Nanobody substitutions against an Acinetobacter GyrI-like protein

The surface this nanobody comes to cover is a stretch of beta strands bordered by loops, with a mix of nonpolar, polar and charged side chains. It belongs to a GyrI-like small molecule binding domain-containing protein from Acinetobacter, and the sequence used may be a single domain. All structures and binding outcomes here are computed predictions, and none has been measured.

Target sequence: MQFKTPVTIVGAKPVDFKDDKTGRHYDYVTLYVEMPLDQSQGKNWGNAIEVFKWLDHTNIEKLKTLKAPLKCEMLVEAVSTGKETNLVCLDVYLPQAKPA

Starting nanobody: QVQLVETGGGLVQAGGSLRLSCAASGRTSGINVIAWFRQAPGTEREFVALIFWPGEAFYADSVKGRFVISRDNDKNMAYLQMNSLKSEDTAIYYCGALRRLGAGNLNSADRYDYWGQGTQVTVSS

Predicted structure:
């Protein structure tokens, strides 16, 4: 199941790397996303940084006219290993970008 | 603020069933995740199940296939149907709620913003 959540992107870098030994192409933007720590008990301070992959690497171009930190929406999906349930990024919805 | 109240706990024989309820009140809009945790004496709170507001649910391996979490967003209720209960299911069951999705593992109790007082479930052999 997929759903949108508000995020703050604080940084990004493109990854476009072909591994000649395995034939794999690593092709995404690494997103550094600020997410809140729980503040309800007053014990935690500040925010955490979570790392997401946003396919493909050419999406870095969509950020060139925008400034970090950037508030936007991310399309996410929950994935469970049985011991952990974590969010993965499927897409990012950016505000109006200068280049079309 | 959000207040959570658990009900439905009690004494049940092994193999039996119970249905727990979690009633949310206050500023309930925007609650993204409701989860059940449990705590036996001398242990930390253990993840049982969680459910996202669209309805997708995830379970601890120890309860998968026996427990079903559900939620009614219109009534601000969440439920834990517990079937085929075992003595190791004996614990205080807590309902937790998360308004904003945050960093880290959603199976961790420290992710949740609000907690109820708990309801005791005792499974006799």
């Amino acid at each position: 199941m997929q759903f949108k959540t508000p995020v703050t992107i604080v940084g990004a870098k493109p990854v476009d790397f072909k591994d000649d030994k395995t034939g794999r192409h690593y092709d995404y933007v690494t997103l550094y996303v600020e997410m809140p720590l729980d503040q309800s008990q007053g014990k935690n301070w500040g925010n955490a940084i979570e790392v997401f992959k946003w396919l493909d690497h050419t999406n870095i171009e969509k950020l060139k006219t925008l400034k970090a930190p950037l508030k936007c929406e991310m399309l996410v999906e929950a994935v469970s290993t049985g011991k952990e349930t974590n969010l993965v990024c499927l897409d990012v919805y950016l505000p109006q970008a200068k280049p079309a | 603020q959000v207040q959570l109240v658990e009900t439905g706990g009690g004494l049940v024989q092994a193999g039996g069933s119970l249905r727990l309820s979690c009633a949310a009140s206050g500023r309930t809009s925007g609650i993204n995740v409701i989860a059940w945790f449990r705590q036996a004496p001398g242990t930390e709170r253990e993840f049982v199940a969680l459910i996202f507001w669209p309805g997708e649910a995830f379970y601890a391996d120890s309860v998968k296939g026996r427990f079903v979490i559900s939620r009614d967003n219109d009534k601000n209720m969440a439920y834990l149907q517990m079937n085929s209960l075992k003595s190791e299911d004996t614990a205080i069951y807590y309902c937790g709620a998360l308004r904003r999705l945050g960093a880290g593992n959603l199976n961790s109790a420290d992710r949740y913003d609000y907690w109820g007082q708990g309801t005791q479930v005792t499974v006799s052999s």

Residues are numbered sequentially along each chain, without an antibody numbering scheme. Substitutions are always in the binder, and each step is compared with the baseline, the best design so far. The starting design has no reliably predicted position on the target.

Q: Step 1 makes R111->Y in CDR3, where the arginine has no known target partner. What does trading a charge for an aromatic ring do?

A: Predicted binding stays about the same. The binder still has no settled position, and the baseline keeps R111.

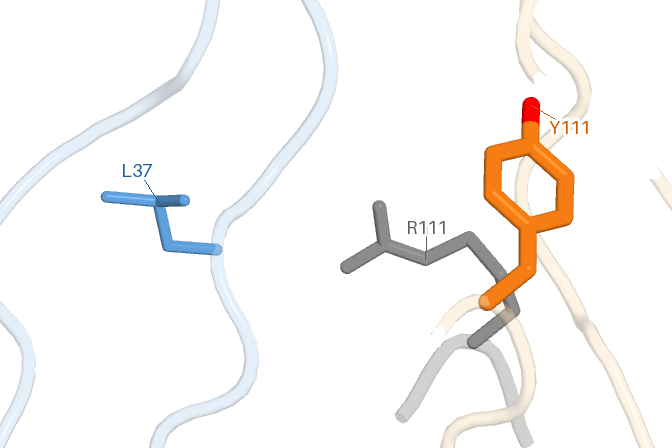
R111->Y beside target L37, with the old side chain in gray, the new one in orange and target residues in blue. In every panel, a dashed line is a polar contact in that particular model; the discussion ignores those that don't recur across predictions.

Q: Step 2 combines F52->P in CDR2 with A103->M/Y112->K in CDR3. None of the old residues has an established contact. How does the combination fare?

A: It is expected to hurt binding and is dropped. Proline restricts the backbone and two aromatic rings are lost, but without a trustworthy complex no single cause can be named.

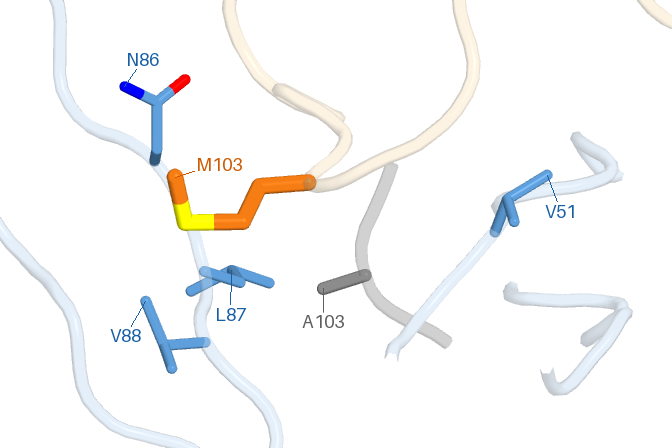
A103->M near target V51, N86, L87 and V88, with the old binder laid onto the new pose.

Q: Step 3 tries N105->R, replacing a small CDR3 amide, whose contacts are undefined, with a long positive side chain. What follows?

A: The substitution is predicted to diminish binding, so N105 stays. The binding position remains uncertain and offers no explanation.

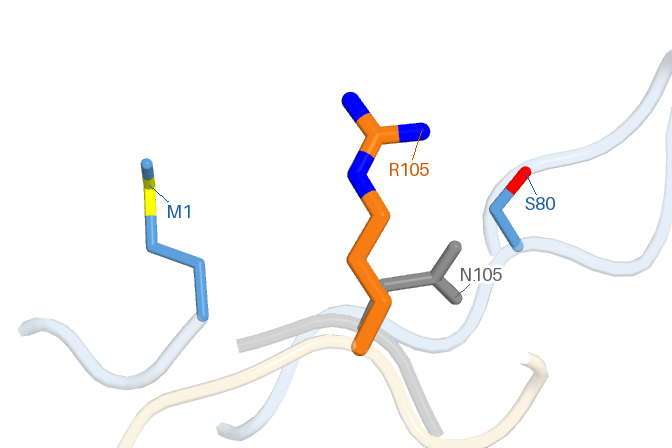
N105->R near target M1 and S80, with the old binder laid onto the new pose.

Q: Step 4 makes G55->L in CDR2 and L101->V/N107->L in CDR3, all at sites without known partners. What do these nonpolar replacements do?

A: Together they are expected to hurt binding and are discarded. No dependable interface appears, and their separate effects are unknown.

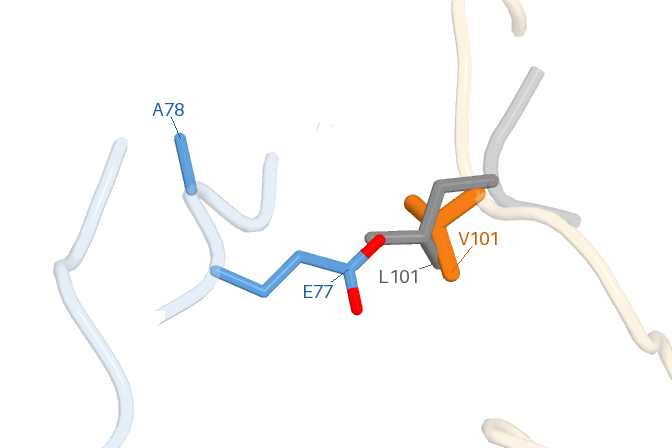
L101->V near target E77 and A78, with the old binder laid onto the new pose.

Q: Step 5 makes L101->R alone, putting a charge in place of a CDR3 leucine with no assigned contacts. Which way does binding move?

A: Predicted binding diminishes, and the baseline keeps L101. The position may prefer a nonpolar side chain, though the model is too uncertain to show why.

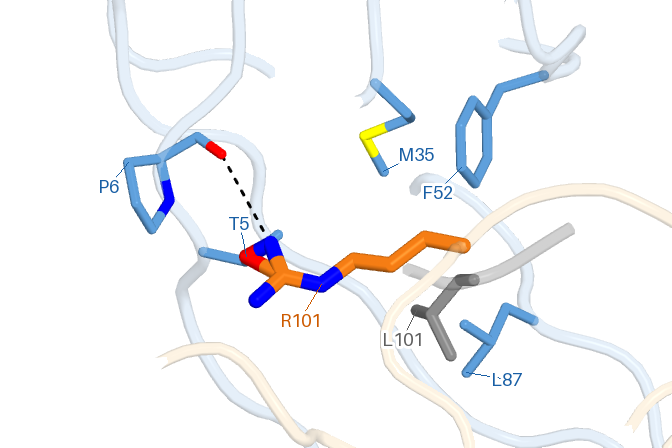
L101->R among target T5, P6, M35, F52 and L87, with the old binder laid onto the new pose.

Q: Step 6 makes D113->G, removing an acidic CDR3 side chain that has no established partner. What is the effect?

A: This is predicted to boost binding, and it becomes the baseline. The binder now takes up a defined position, with the G113 backbone hydrogen bonding to target S40. Glycine may let the loop bend toward the target, or losing the charge may ease repulsion from target D38.

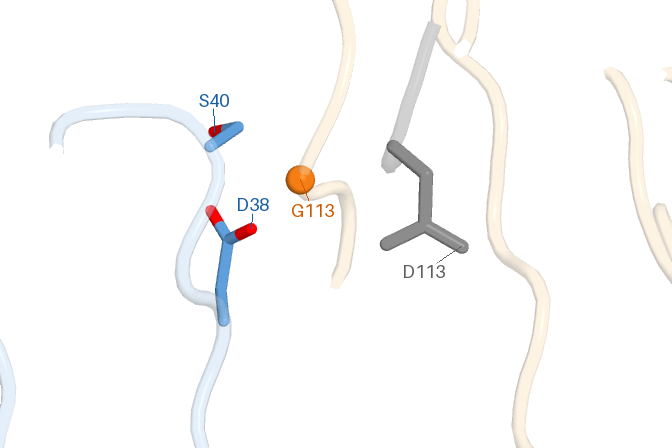
D113->G beside target D38 and S40.

Q: Step 7 makes A103->F/L106->P/N107->D in CDR3. A103 rests against target E50 and F52, while L106 lies on target T85 and pairs with it backbone to backbone. N107 contacts target K83, E84 and T85, hydrogen bonding to T85 and the K83 backbone. What happens?

A: The set is expected to hurt binding badly and is rejected. The defined binding position disappears. Phenylalanine may be too bulky, proline lacks a backbone NH to donate, and aspartate brings a negative charge near target E84. Any of these could contribute.

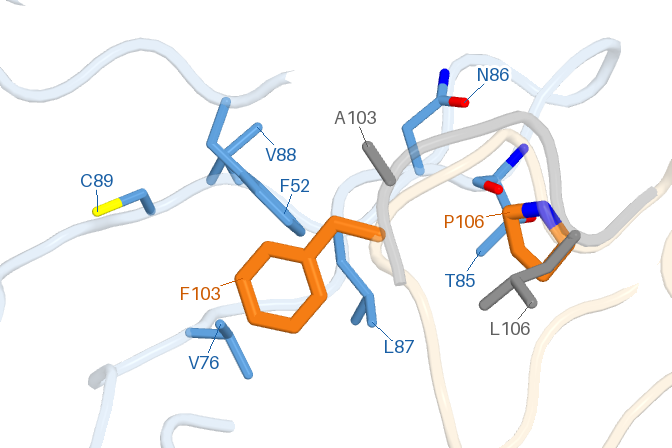
A103->F/L106->P laid onto the earlier pose, near target F52, V76, T85, N86 and L87.

Q: Step 8 makes F58->V/G102->T/A103->S. F58 in CDR2 lies against target A78, S80 and T85. In CDR3, G102 grazes target M35 and L87, and A103 meets target E50 and F52. How does this variant compare?

A: It is predicted to diminish binding and is set aside. The binder again lacks a reliable position. Valine may be too short to cover the patch under the F58 ring, but this step cannot separate the substitutions.

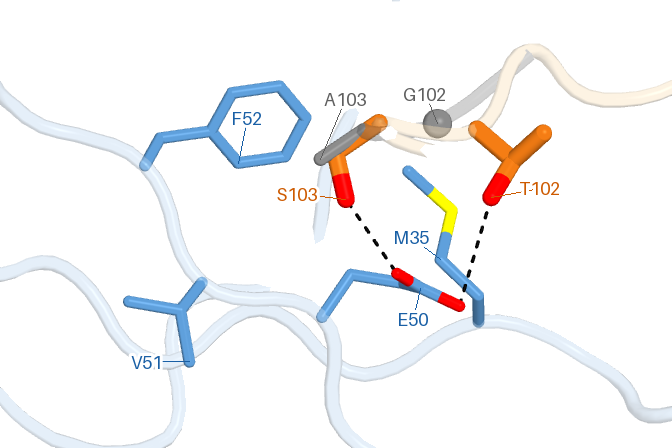
G102->T/A103->S near target M35, E50, V51 and F52.

Q: Step 9 makes L101->I/G102->T/A103->S. L101 only brushes target F3, T5, M35 and L87, while G102 and A103 sit as just described. What is the outcome?

A: The trio is expected to help binding, and all three enter the baseline. The binder shifts, and I101 settles against target T5, V7, F52 and L87. T102 and S103 hydrogen bond to target E50, and S103 also bonds to the target's V51 backbone and rests on its F52. Elsewhere, binder N32 bonds to target T5 and binder W53 meets target F3.

Small hydroxyls plausibly suit the glutamate, and isoleucine the largely nonpolar patch. Since step 8 shares the hydroxyl pair, the difference lies in keeping F58, gaining I101, or both.

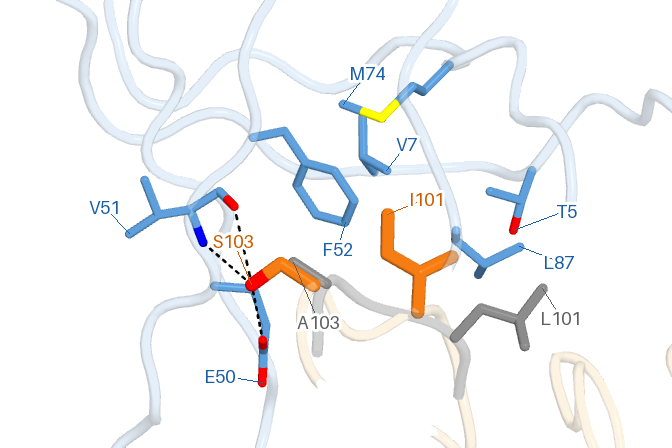
L101->I/A103->S among target T5, V7, E50, V51, F52, M74 and L87.

Q: Step 10 makes N107->K in CDR3. The asparagine sits against target E84 and hydrogen bonds to target T85 and the K83 backbone. What does a lysine do here?

A: Predicted binding diminishes sharply, so N107 stays. No dependable complex remains. Although lysine could attract target E84, it probably cannot reproduce the short amide's hydrogen bonds. The leucine and aspartate tried earlier fit this reading, though neither was tested alone.

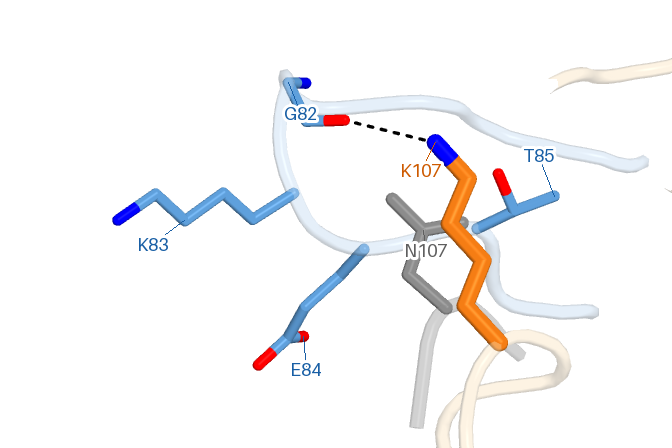
N107->K beside target G82, K83, E84 and T85.

Q: Step 11 makes N32->Q, lengthening a CDR1 amide that hydrogen bonds to target T5. What comes of the extra carbon?

A: It is expected to help binding, and Q32 joins the baseline. The T5 bond gives way to a light touch on target F3. Meanwhile, binder R100 gains a hydrogen bond to the target's P36 backbone and lies against target D38 and E50. The benefit may therefore be indirect, through a repositioning of CDR3.

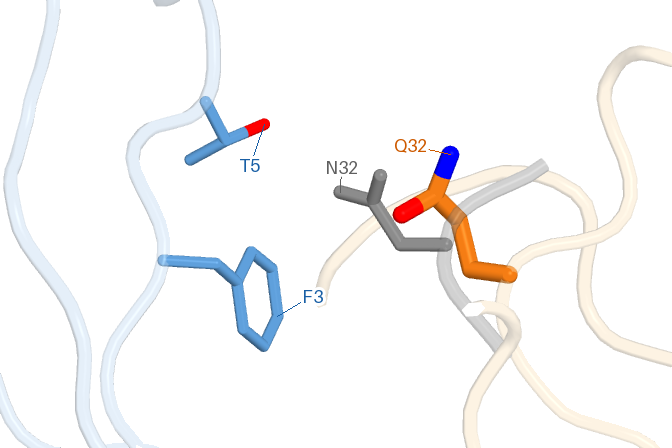
N32->Q beside target F3 and T5.

Q: Step 12 makes L98->A at the base of CDR3, where the leucine only skims target D38. How does the smaller side chain fare?

A: It is predicted to diminish binding greatly and is not kept. A98 makes no consistent target contact, and binder R100 loses its hold on target P36, D38 and E50. A long side chain here may support the loop's shape even when it has little contact of its own.

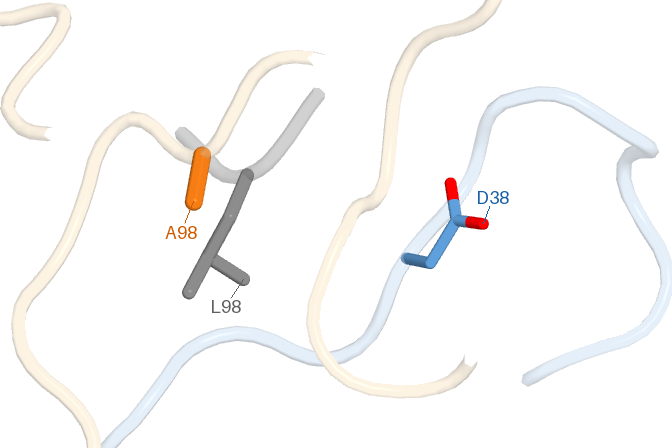
L98->A beside target D38.

Q: Step 13 makes N105->W in CDR3. The asparagine rests on target E84 and hydrogen bonds to the target's T85 backbone. What does a large ring do?

A: It is expected to hurt binding severely, and N105 is retained. The binder's position becomes uncertain. A compact amide probably fits this strand edge better than a bulky group, which agrees with the arginine result in step 3.

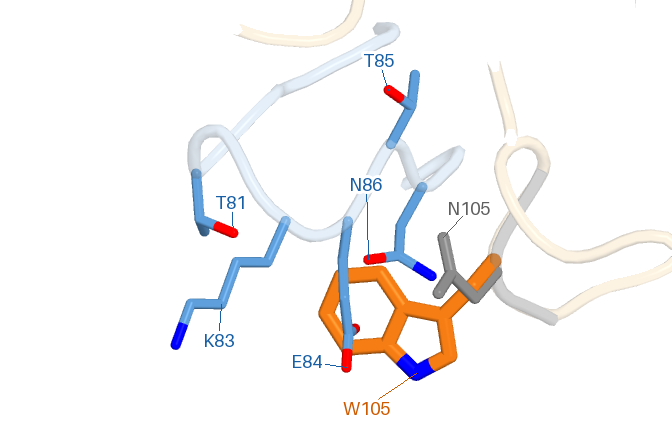
N105->W laid onto the earlier pose, near target T81, K83, E84, T85 and N86.

Q: Step 14 makes F52->L/W53->R/L98->R. In CDR2, binder F52 lies against target F3, A78 and L87, and W53 grazes target F3. In CDR3, L98 lightly touches target D38. What is the result?

A: The combination is predicted to boost binding strongly and becomes the baseline. R98 forms a salt bridge with target E50, while L52 only brushes its old partners and R53 has no lasting contact. Binder Q1 pairs backbones with target Q39, and the R99 backbone bonds to target D38. Binder R100 gives up the contacts gained in step 11 and bonds to the target's P6 backbone.

Arginine at 98 keeps a long side chain and complements the glutamate, making it a plausible cause. The CDR2 substitutions may also contribute, since none of the three is isolated.

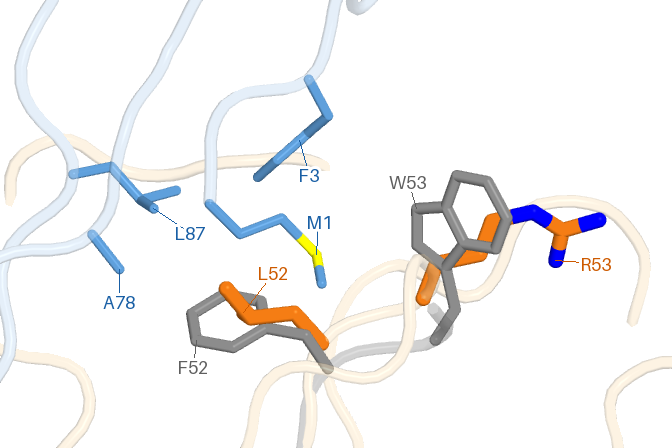
F52->L/W53->R near target M1, F3, A78 and L87.

Q: Step 15 makes S103->H in CDR3. The serine hydrogen bonds to target E50 and the V51 backbone and touches target F52. How does a larger polar residue compare?

A: Histidine is expected to hurt binding, so S103 stays. H103 keeps those bonds and adds close contact with target E50 and V51, but binder Q1 loses its pairing with target Q39. The ring may nudge the whole binder, gaining contact locally at a cost elsewhere.

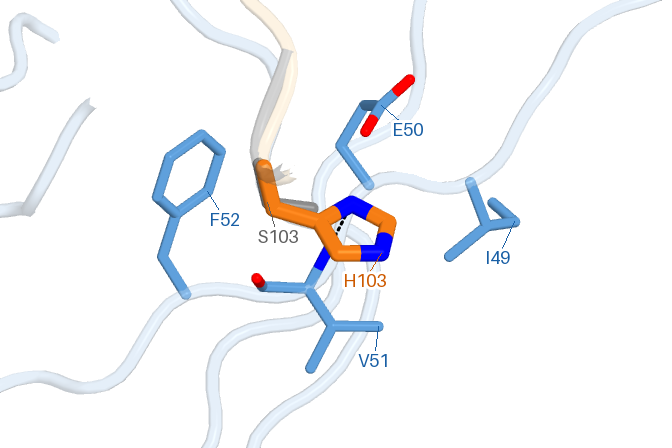
S103->H beside target I49, E50, V51 and F52.

Q: Step 16 makes G104->R in CDR3, where glycine just reaches target E50, T85 and N86. What does a positive side chain do here?

A: Predicted binding diminishes steeply, and G104 is kept. R104 only grazes the same residues and forms no salt bridge. Binder L52 closes onto target F3 and the N105 backbone bonds to target N86, but the bonds from binder Q1, R99 and R100 to target Q39, D38 and P6 vanish. The loop may need glycine's small size or flexibility here.

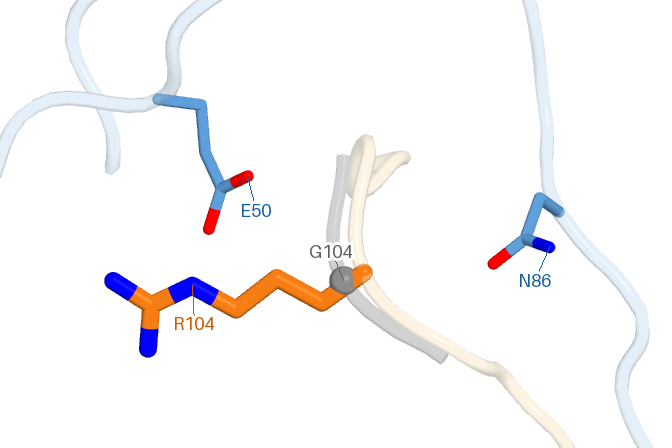
G104->R beside target E50 and N86.

The best design overall comes from step 14 and carries N32->Q/F52->L/W53->R/L98->R/L101->I/G102->T/A103->S/D113->G. It has a confidently modelled interface and is predicted to bind far better than the start.

Final nanobody: QVQLVETGGGLVQAGGSLRLSCAASGRTSGIQVIAWFRQAPGTEREFVALILRPGEAFYADSVKGRFVISRDNDKNMAYLQMNSLKSEDTAIYYCGARRRITSGNLNSADRYGYWGQGTQVTVSS

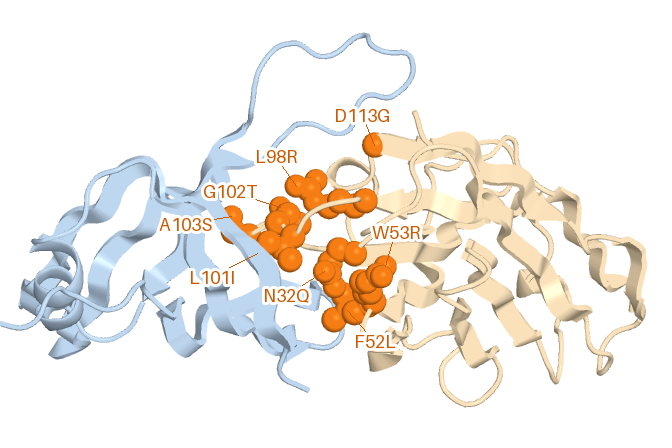
The final complex, with the target in pale blue, the binder in pale orange and side chains that differ from the start as orange spheres.

The predictions favor a binder whose CDR3 carries most of the interface. Target E50 is best met by a long positive side chain at binder position 98 and small hydroxyls at 102 and 103. Isoleucine at 101 covers target F3, T5, M35, F52 and L87. Along target K83 to T85, the models favor asparagines at 105 and 107, with binder L106 pairing backbones between them.

At the edges, binder Q1, R99, G113 and Y114 hold the target loop from D38 to S40, and binder R100 bonds to the target's P6 backbone. Binder F58 covers target A78, S80 and T85, while binder Q32, P54 and E56 meet the target's N-terminal end.

The predictions argue against bulk at 103 to 105, alanine at 98, lysine at 107 and aspartate at 113. Proline at 106 and valine at 58 are suspect, though each appears only alongside other substitutions. A nearby acidic target residue is not reason enough to add a positive charge, which seems to pay only where the loop's existing fit can accommodate it.